Scientist: The target is the PTS sugar transporter subunit IIA from an unclassified Gemella, possibly just one domain of it: MIVDILKVNKTENIEGVYREVADYLHTNKILADKCVFFEELKHREELGSIKIYDDVYLPHILSENILKNIILRVDGYREKVLFILIGNADEEVRSKIFRIITKLLDRNFIEELFRYSKQEFEEKIKII

The starting nanobody, numbered sequentially, is: QVKLQESGGGLVQPGGSLRLSCASSVPLFSILSMGWYRQAPGKQRELVAGITRDGSTNYADSVKGRFTISRDDAKNTVFLQMNSLTTEDTAVYYCNAWTFPNFNIKFYWGQGTQVTVSS

Backbone model:
Amino acid sequence: MIVDILKVNKTENIEGVYREVADYLHTNKILADKCVFFEELKHREELGSIKIYDDVYLPHILSENILKNIILRVDGYREKVLFILIGNADEEVRSKIFRIITKLLDRNFIEELFRYSKQEFEEKIKII
Amino acid sequence: QVKLQESGGGLVQPGGSLRLSCASSVPLFSILSMGWYRQAPGKQRELVAGITRDGSTNYADSVKGRFTISRDDAKNTVFLQMNSLTTEDTAVYYCNAWTFPNFNIKFYWGQGTQVTVSS
Repeated sequence: MIVDILKVNKTENIEGVYREVADYLHTNKILADKCVFFEELKHREELGSIKIYDDVYLPHILSENILKNIILRVDGYREKVLFILIGNADEEVRSKIFRIITKLLDRNFIEELFRYSKQEFEEKIKII
Repeated sequence: QVKLQESGGGLVQPGGSLRLSCASSVPLFSILSMGWYRQAPGKQRELVAGITRDGSTNYADSVKGRFTISRDDAKNTVFLQMNSLTTEDTAVYYCNAWTFPNFNIKFYWGQGTQVTVSS
């Protein structure tokens, strides 16, 4: 599972964040199709909010369009954005994701994660 | 569907205490996180306290040291003990719960219970 950070620039809304993330993931061969990705995000939002707190977005997708499992923190946006994108979800991956999401639903843990350096962020997610 | 029922709100004097309860229609082990939010007239709903399935707790700065969130799995109930209340704690208090069915985070709200702190 990849654990990474993307810094976005001068992005005014969440849709702009999605575009920068899609470009990054596609360029790095993590995402097969950007248009499908936007459709999947829209579909996920129709099932219920991805805002877990007023200032935290947690977009999460399980799809064949995700070529490599990734947790991506977004820096440089006015709100906190953390993507959980899974293409291959065997039992071990599902168990790990369940533990990660449980931790992310602790407000203090999210606050700490967004203060970490890139190296600390990667280490903290990987040891869960 | 998860149904949440709050109780324990009411009128209390400054410096007093109340204990809020939130009963869940499902076992708490199936819920990733539960919490309390409050909304005063003309204000946004704000997180007061949360408790995760693994027992980690978090609190708004304005209530730290005065409020305690806890859970009783046998009763399917989460509690908010509120001590040293002030008029600024007056609000409707809402219980909420987070679940993770089929790789989709879902959250649910109770109907709310009024807490009024008045001298």

Colleague: All structures and binding outcomes here come from prediction, not measurement.

Scientist: What do Thr52Ile, Trp98Arg and Phe107Lys do to the nanobody? Thr52 in CDR2 touches target Asp106, while in CDR3, Trp98 rests on target Ile52 and Leu105, and Phe107 on Ser49.

Colleague: The variant ranks about the same, so the starting design remains the current lead. Binder Ile52 reaches target Thr102, Lys103, Leu105 and Asp106, while Arg98 and Lys107 hydrogen-bond to the backbone of target Ile52 and Lys51, respectively. Packing lost at target Leu58 and Arg107 may offset these gains.

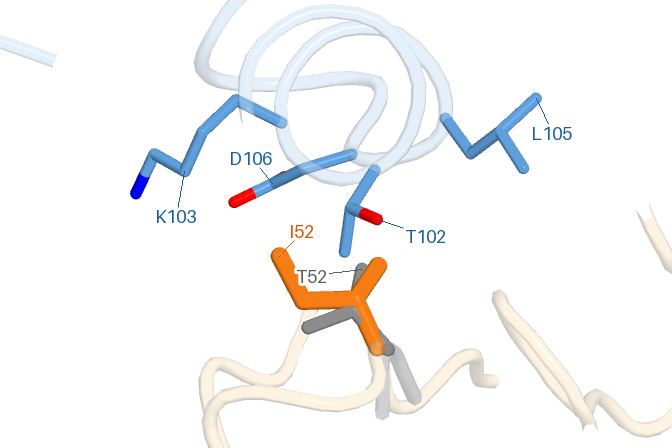
Thr52Ile beside target Thr102, Lys103, Leu105 and Asp106, with the old side chain gray, the new orange and target residues blue. Here and below, any dashes link polar atoms that lie close in one sampled model; the text goes by what most predictions agree on, which may be fewer bonds.

Scientist: And Phe100Gln, Phe103Leu and Lys106Gln in CDR3? Phe100 covers target Ile97 and Ile101, Phe103 nestles among His60, Ile61, Leu62, Ile86 and Ile97, and Lys106 hydrogen-bonds to target Leu47's backbone.

Colleague: They rank far worse, with no reliable pose. Removing both aromatic rings from a largely hydrophobic surface is a plausible cause.

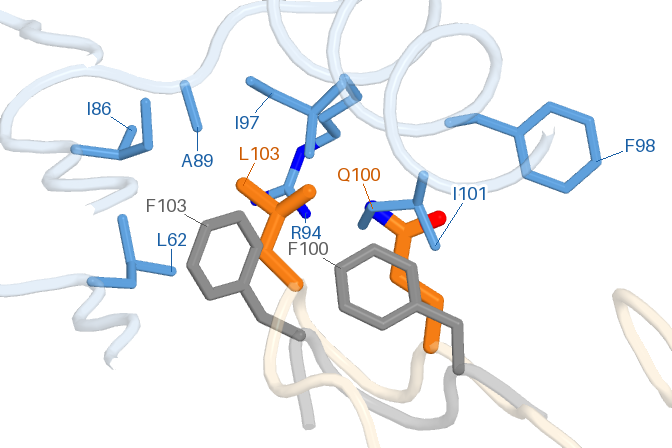
Phe103Leu and Phe100Gln near target Leu62, Ile86, Ile97 and Ile101.

Scientist: What about Thr52Val, Arg53Lys and Ser56Glu in CDR2? Thr52 touches target Asp106, Ser56 grazes it, and Arg53 leans on Phe98.

Colleague: That combination is expected to hurt, and its placement is uncertain. Glutamate might repel target Asp106, but no mutation can be singled out.

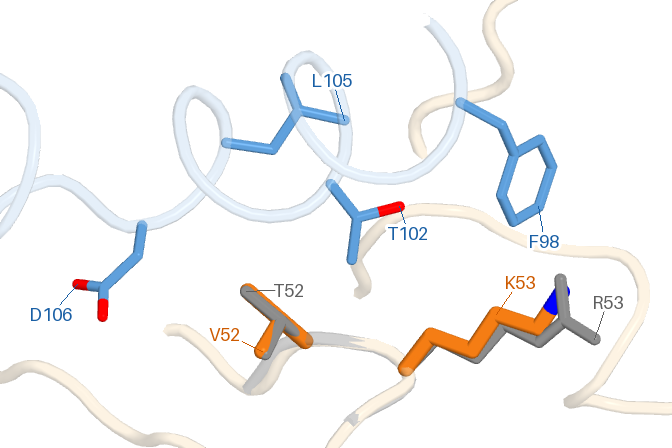
Thr52Val and Arg53Lys overlaid on the current lead's pose, near target Phe98 and Asp106.

Scientist: How do Phe100Ile, Asn104Gly and Phe107Tyr fare? The rings contact target Ile97, Ile101 and Ser49, and Asn104 hydrogen-bonds to Arg44.

Colleague: The modelled interaction gets much weaker, without a dependable pose. Isoleucine offers less surface than phenylalanine, and glycine may loosen the loop while giving up asparagine's bond.

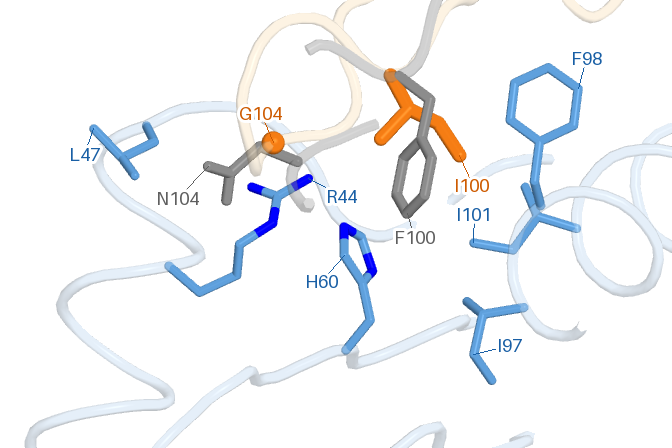
Phe100Ile and Asn104Gly overlaid on the current lead's pose, near target Arg44, Ile97 and Ile101.

Scientist: Suppose Thr52Ile, by target Asp106, is paired with Phe100Met, over Ile97 and Ile101?

Colleague: The pair ranks worse. The nanobody shifts: its Ile52 now meets target Phe98, Met100 finds no stable contact, and binder Leu32 leaves target Ile101 and Leu105. Flexible methionine may anchor the loop less well than a ring.

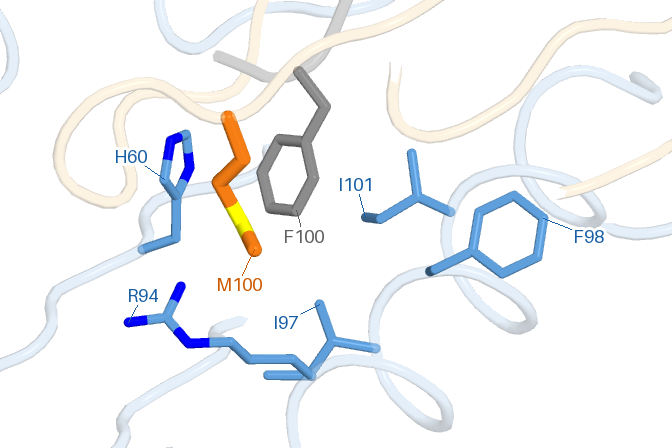
Phe100Met near target Ile97, Phe98 and Ile101.

Scientist: What if Leu32Ile accompanies Trp98Arg and Phe107Lys? Leu32, in CDR1, touches target Phe98, Ile101 and Leu105, Trp98 meets Ile52 and Leu105, and Phe107 meets Ser49.

Colleague: This ranks far better and becomes the current lead. Ile32 keeps target Phe98 and Leu105. Arg98 preserves tryptophan's packing partners and bonds to target Ile52's backbone, while Lys107 bonds to Lys51's. Exposed backbone plausibly suits these long hydrogen-bond donors. However, both were in the first variant too, so the contacts don't fully explain the gain.

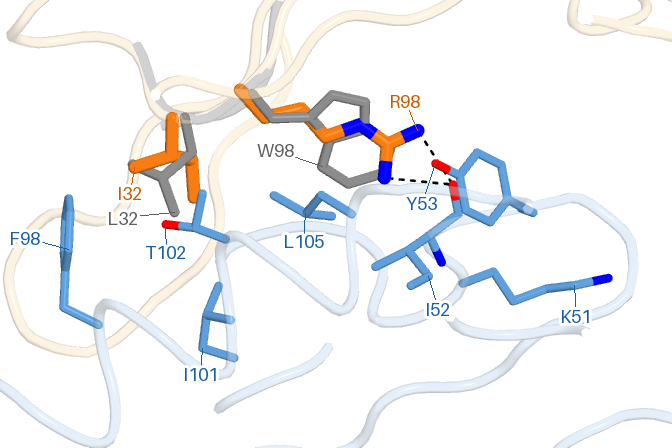
Leu32Ile and Trp98Arg near target Ile52, Phe98 and Leu105.

Scientist: From there, what of Ile32Asn, Arg53Ser and Arg98Trp? Ile32 and Arg53 share target Phe98, Ile32 and Arg98 share Leu105, and Arg98 bonds to target Ile52.

Colleague: The ranking hardly moves, and the current lead stays. Asn32 retains target Phe98 and hydrogen-bonds to Thr102, Ser53 only brushes those two, and Trp98 packs against target Ile52 and Leu105. The backbone bonds from binder positions 98 and 107 vanish, perhaps balanced by Asn32's bond and restored packing on target Leu58.

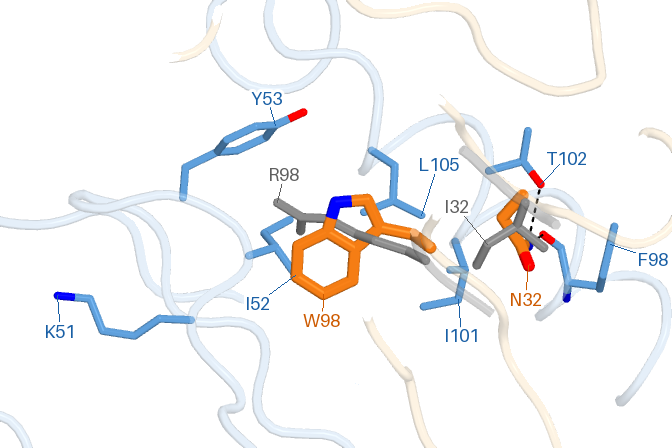
Ile32Asn and Arg98Trp near target Ile52, Phe98, Thr102 and Leu105.

Scientist: And Tyr59Leu with Ile105Ala? Tyr59 in CDR2 skims target Asn108. Ile105 in CDR3 lies against His60 and Ile101, its backbone bonding to Arg44 and His60.

Colleague: They are expected to hurt badly, and no convincing pose emerges. Alanine probably leaves a gap where isoleucine fits, though Tyr59 could also support the nanobody's fold.

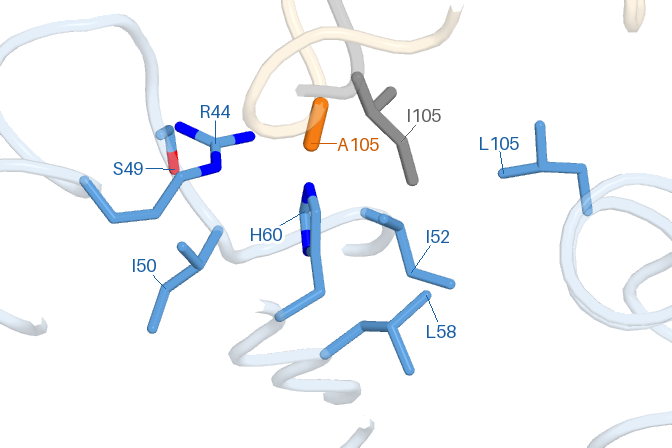
Ile105Ala overlaid on the current lead's pose, near target Arg44, Leu58 and His60.

Scientist: How about Ile32Leu and Phe100Leu? Ile32 contacts target Phe98 and Leu105, and Phe100 now spans Ile97, Phe98 and Ile101.

Colleague: The modelled interaction weakens sharply. Leu32 keeps both partners, but Leu100 holds only target Ile101, and binder Leu47 and Asn58 lose target Arg107. Asn58's bond to target Asp106 also goes. Leucine may be too small to replace the ring, although the reversal at position 32 could contribute.

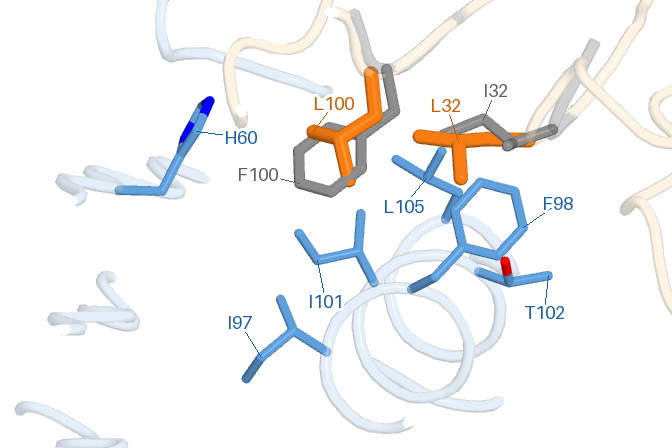
Ile32Leu and Phe100Leu near target Ile97, Phe98, Ile101 and Leu105.

Scientist: What happens with Arg98Lys, Phe100Asn and Ile105Thr? Arg98 bonds to target Ile52, Phe100 covers the Ile97 patch, and Ile105 contacts His60 and Ile101.

Colleague: The variant ranks much worse and has no trustworthy placement. Smaller, polar side chains at 100 and 105 likely cover the hydrophobic surface poorly.

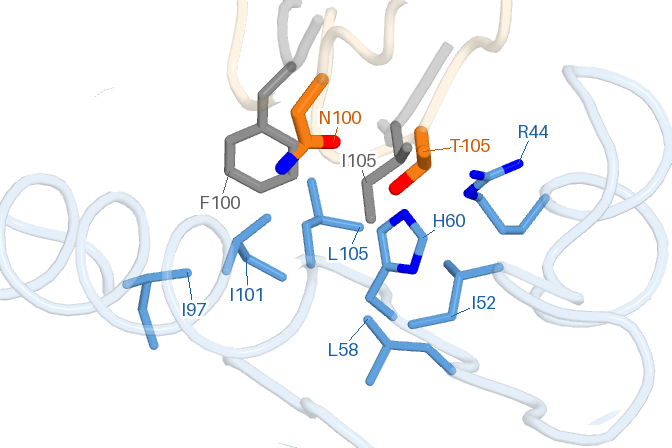
Ile105Thr and Phe100Asn overlaid on the current lead's pose, near target His60, Ile97 and Ile101.

Scientist: And Thr52Ile with Lys107Tyr? Thr52 touches target Asp106, and Lys107 bonds to Lys51's backbone.

Colleague: These are expected to help, and the variant becomes the current lead. Binder Ile52 spreads across target Thr102, Lys103, Leu105 and Asp106, while Tyr107 packs against Ser49 and bonds to its backbone. That may outweigh losing Asn58's bond to target Asp106 and Arg98's packing on target Ile52. Earlier variants with Thr52Ile brought no gain, so context seems to matter.

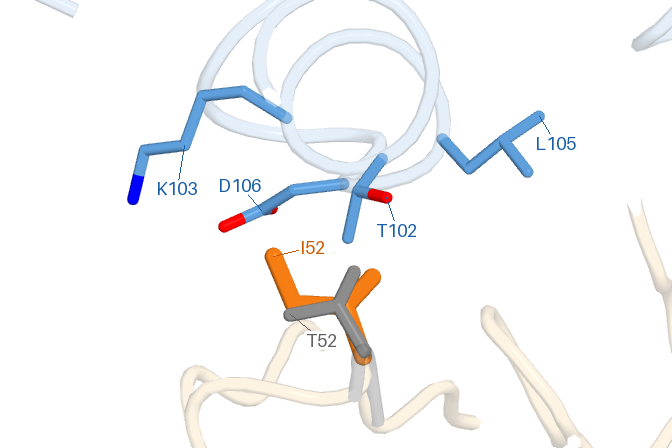
Thr52Ile against target Thr102, Lys103, Leu105 and Asp106.

Scientist: What about Ile32Ala, Phe100Met and Tyr107Phe? Ile32 touches target Phe98, Thr102 and Leu105, Phe100 covers Ile97, Phe98 and Ile101, and Tyr107 bonds to Ser49.

Colleague: Together they rank far worse. Ala32 just grazes target Thr102 and Leu105, Met100 misses Ile97, and Phe107, lacking the hydroxyl, trades Ser49 for target Ile52. The losses probably add up.

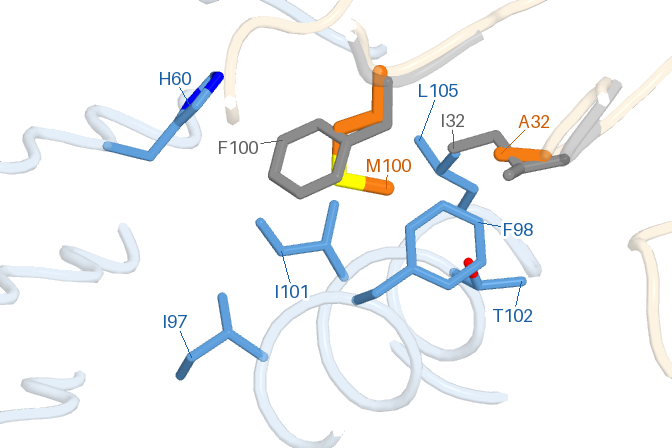
Phe100Met and Ile32Ala near target Ile97, Phe98, Ile101 and Leu105.

Scientist: How do Ile52Leu and Phe103Tyr compare? Binder Ile52 lies along target Thr102, Lys103, Leu105 and Asp106, and Phe103 fills the pocket by Leu62 and Ile86.

Colleague: The modelled interaction gets far weaker. Leu52 keeps only target Leu105 and Asp106, and target Lys103 loses its salt bridge with binder Asp54 and its bond with Ser56. Tyr103 touches target Leu62, Arg94 and Ile97 but loses His60, Ile61 and Ile86, suggesting that the pocket accommodates a hydroxyl poorly.

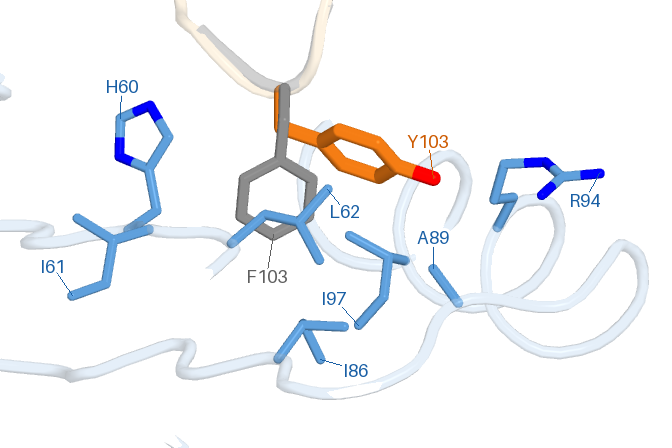
Phe103Tyr near target His60, Leu62, Ile86, Arg94 and Ile97.

Scientist: And Thr57Asp, Phe103Ser and Asn104Asp? Thr57 in CDR2 lightly touches target Asp106 and Asn108, Phe103 occupies that pocket, and Asn104 bonds to Arg44.

Colleague: They are expected to hurt greatly, leaving the pose unresolved. Aspartate at 104 could in principle pair with target Arg44, but serine would leave the pocket mostly empty.

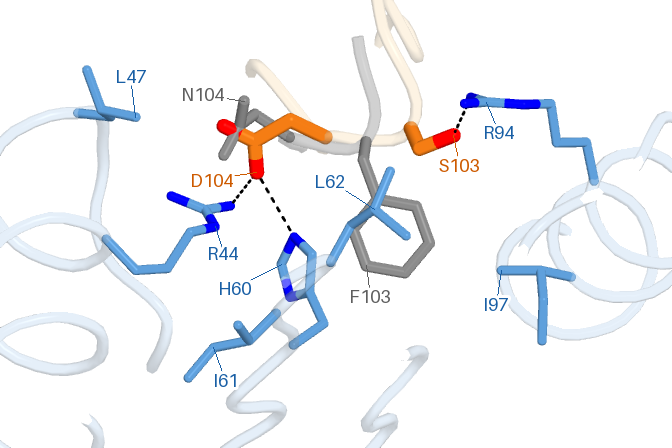
Phe103Ser and Asn104Asp overlaid on the current lead's pose, near target Arg44, Leu62 and Ile97.

Scientist: What of Phe103Trp, in the same pocket, with Ile105Val, against target His60 and Ile101?

Colleague: This ranks far worse, with no credible pose. Both remain hydrophobic, so shape may be the issue: tryptophan could crowd the pocket while valine falls short.

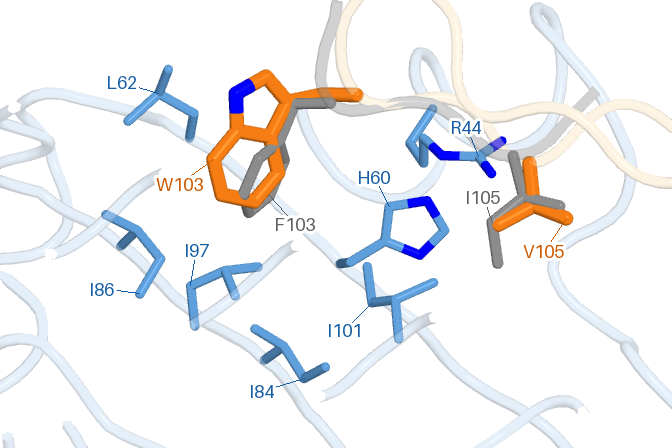
Phe103Trp and Ile105Val overlaid on the current lead's pose, near target His60, Leu62, Ile86 and Ile101.

Scientist: Which design ranks best overall?

Colleague: The one carrying Leu32Ile, Thr52Ile, Trp98Arg and Phe107Tyr. It ranks far better than the start, with a confidently predicted interface: QVKLQESGGGLVQPGGSLRLSCASSVPLFSIISMGWYRQAPGKQRELVAGIIRDGSTNYADSVKGRFTISRDDAKNTVFLQMNSLTTEDTAVYYCNARTFPNFNIKYYWGQGTQVTVSS

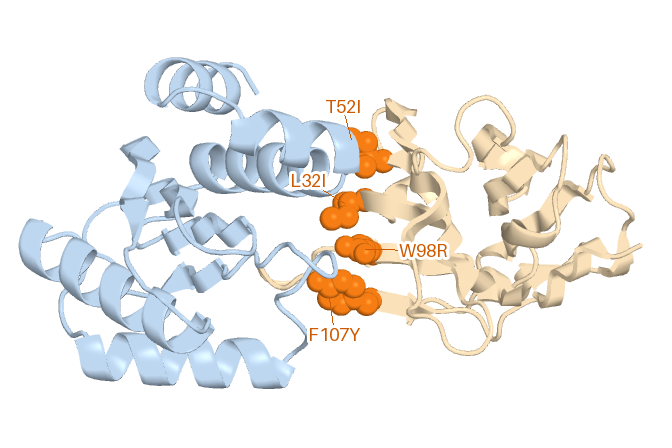
The final complex, with the target pale blue, the binder pale orange and mutated side chains as orange spheres.

Scientist: So what does this target want from a binder?

Colleague: The predictions favor a hydrophobic CDR3 core: Phe100 over target Ile97, Phe98 and Ile101, Phe103 in the pocket by Leu62 and Ile86, and Ile105 against His60 and Ile101. Every variant altering these ranks lower, though always with other mutations present.

Around that core, they favor isoleucines at binder positions 32 and 52 against the target helix bearing Thr102 and Leu105, and hydrogen-bond donors Arg98 and Tyr107 facing the backbone of target Ile52 and Ser49. Positions 32, 53 and 98 tolerate some combined change. The best design also keeps Asp54 paired with target Lys103, Asn104 with Arg44, and Lys106 with Leu47's backbone. Avoid shrinking the core side chains, making them polar or enlarging the ring at 103.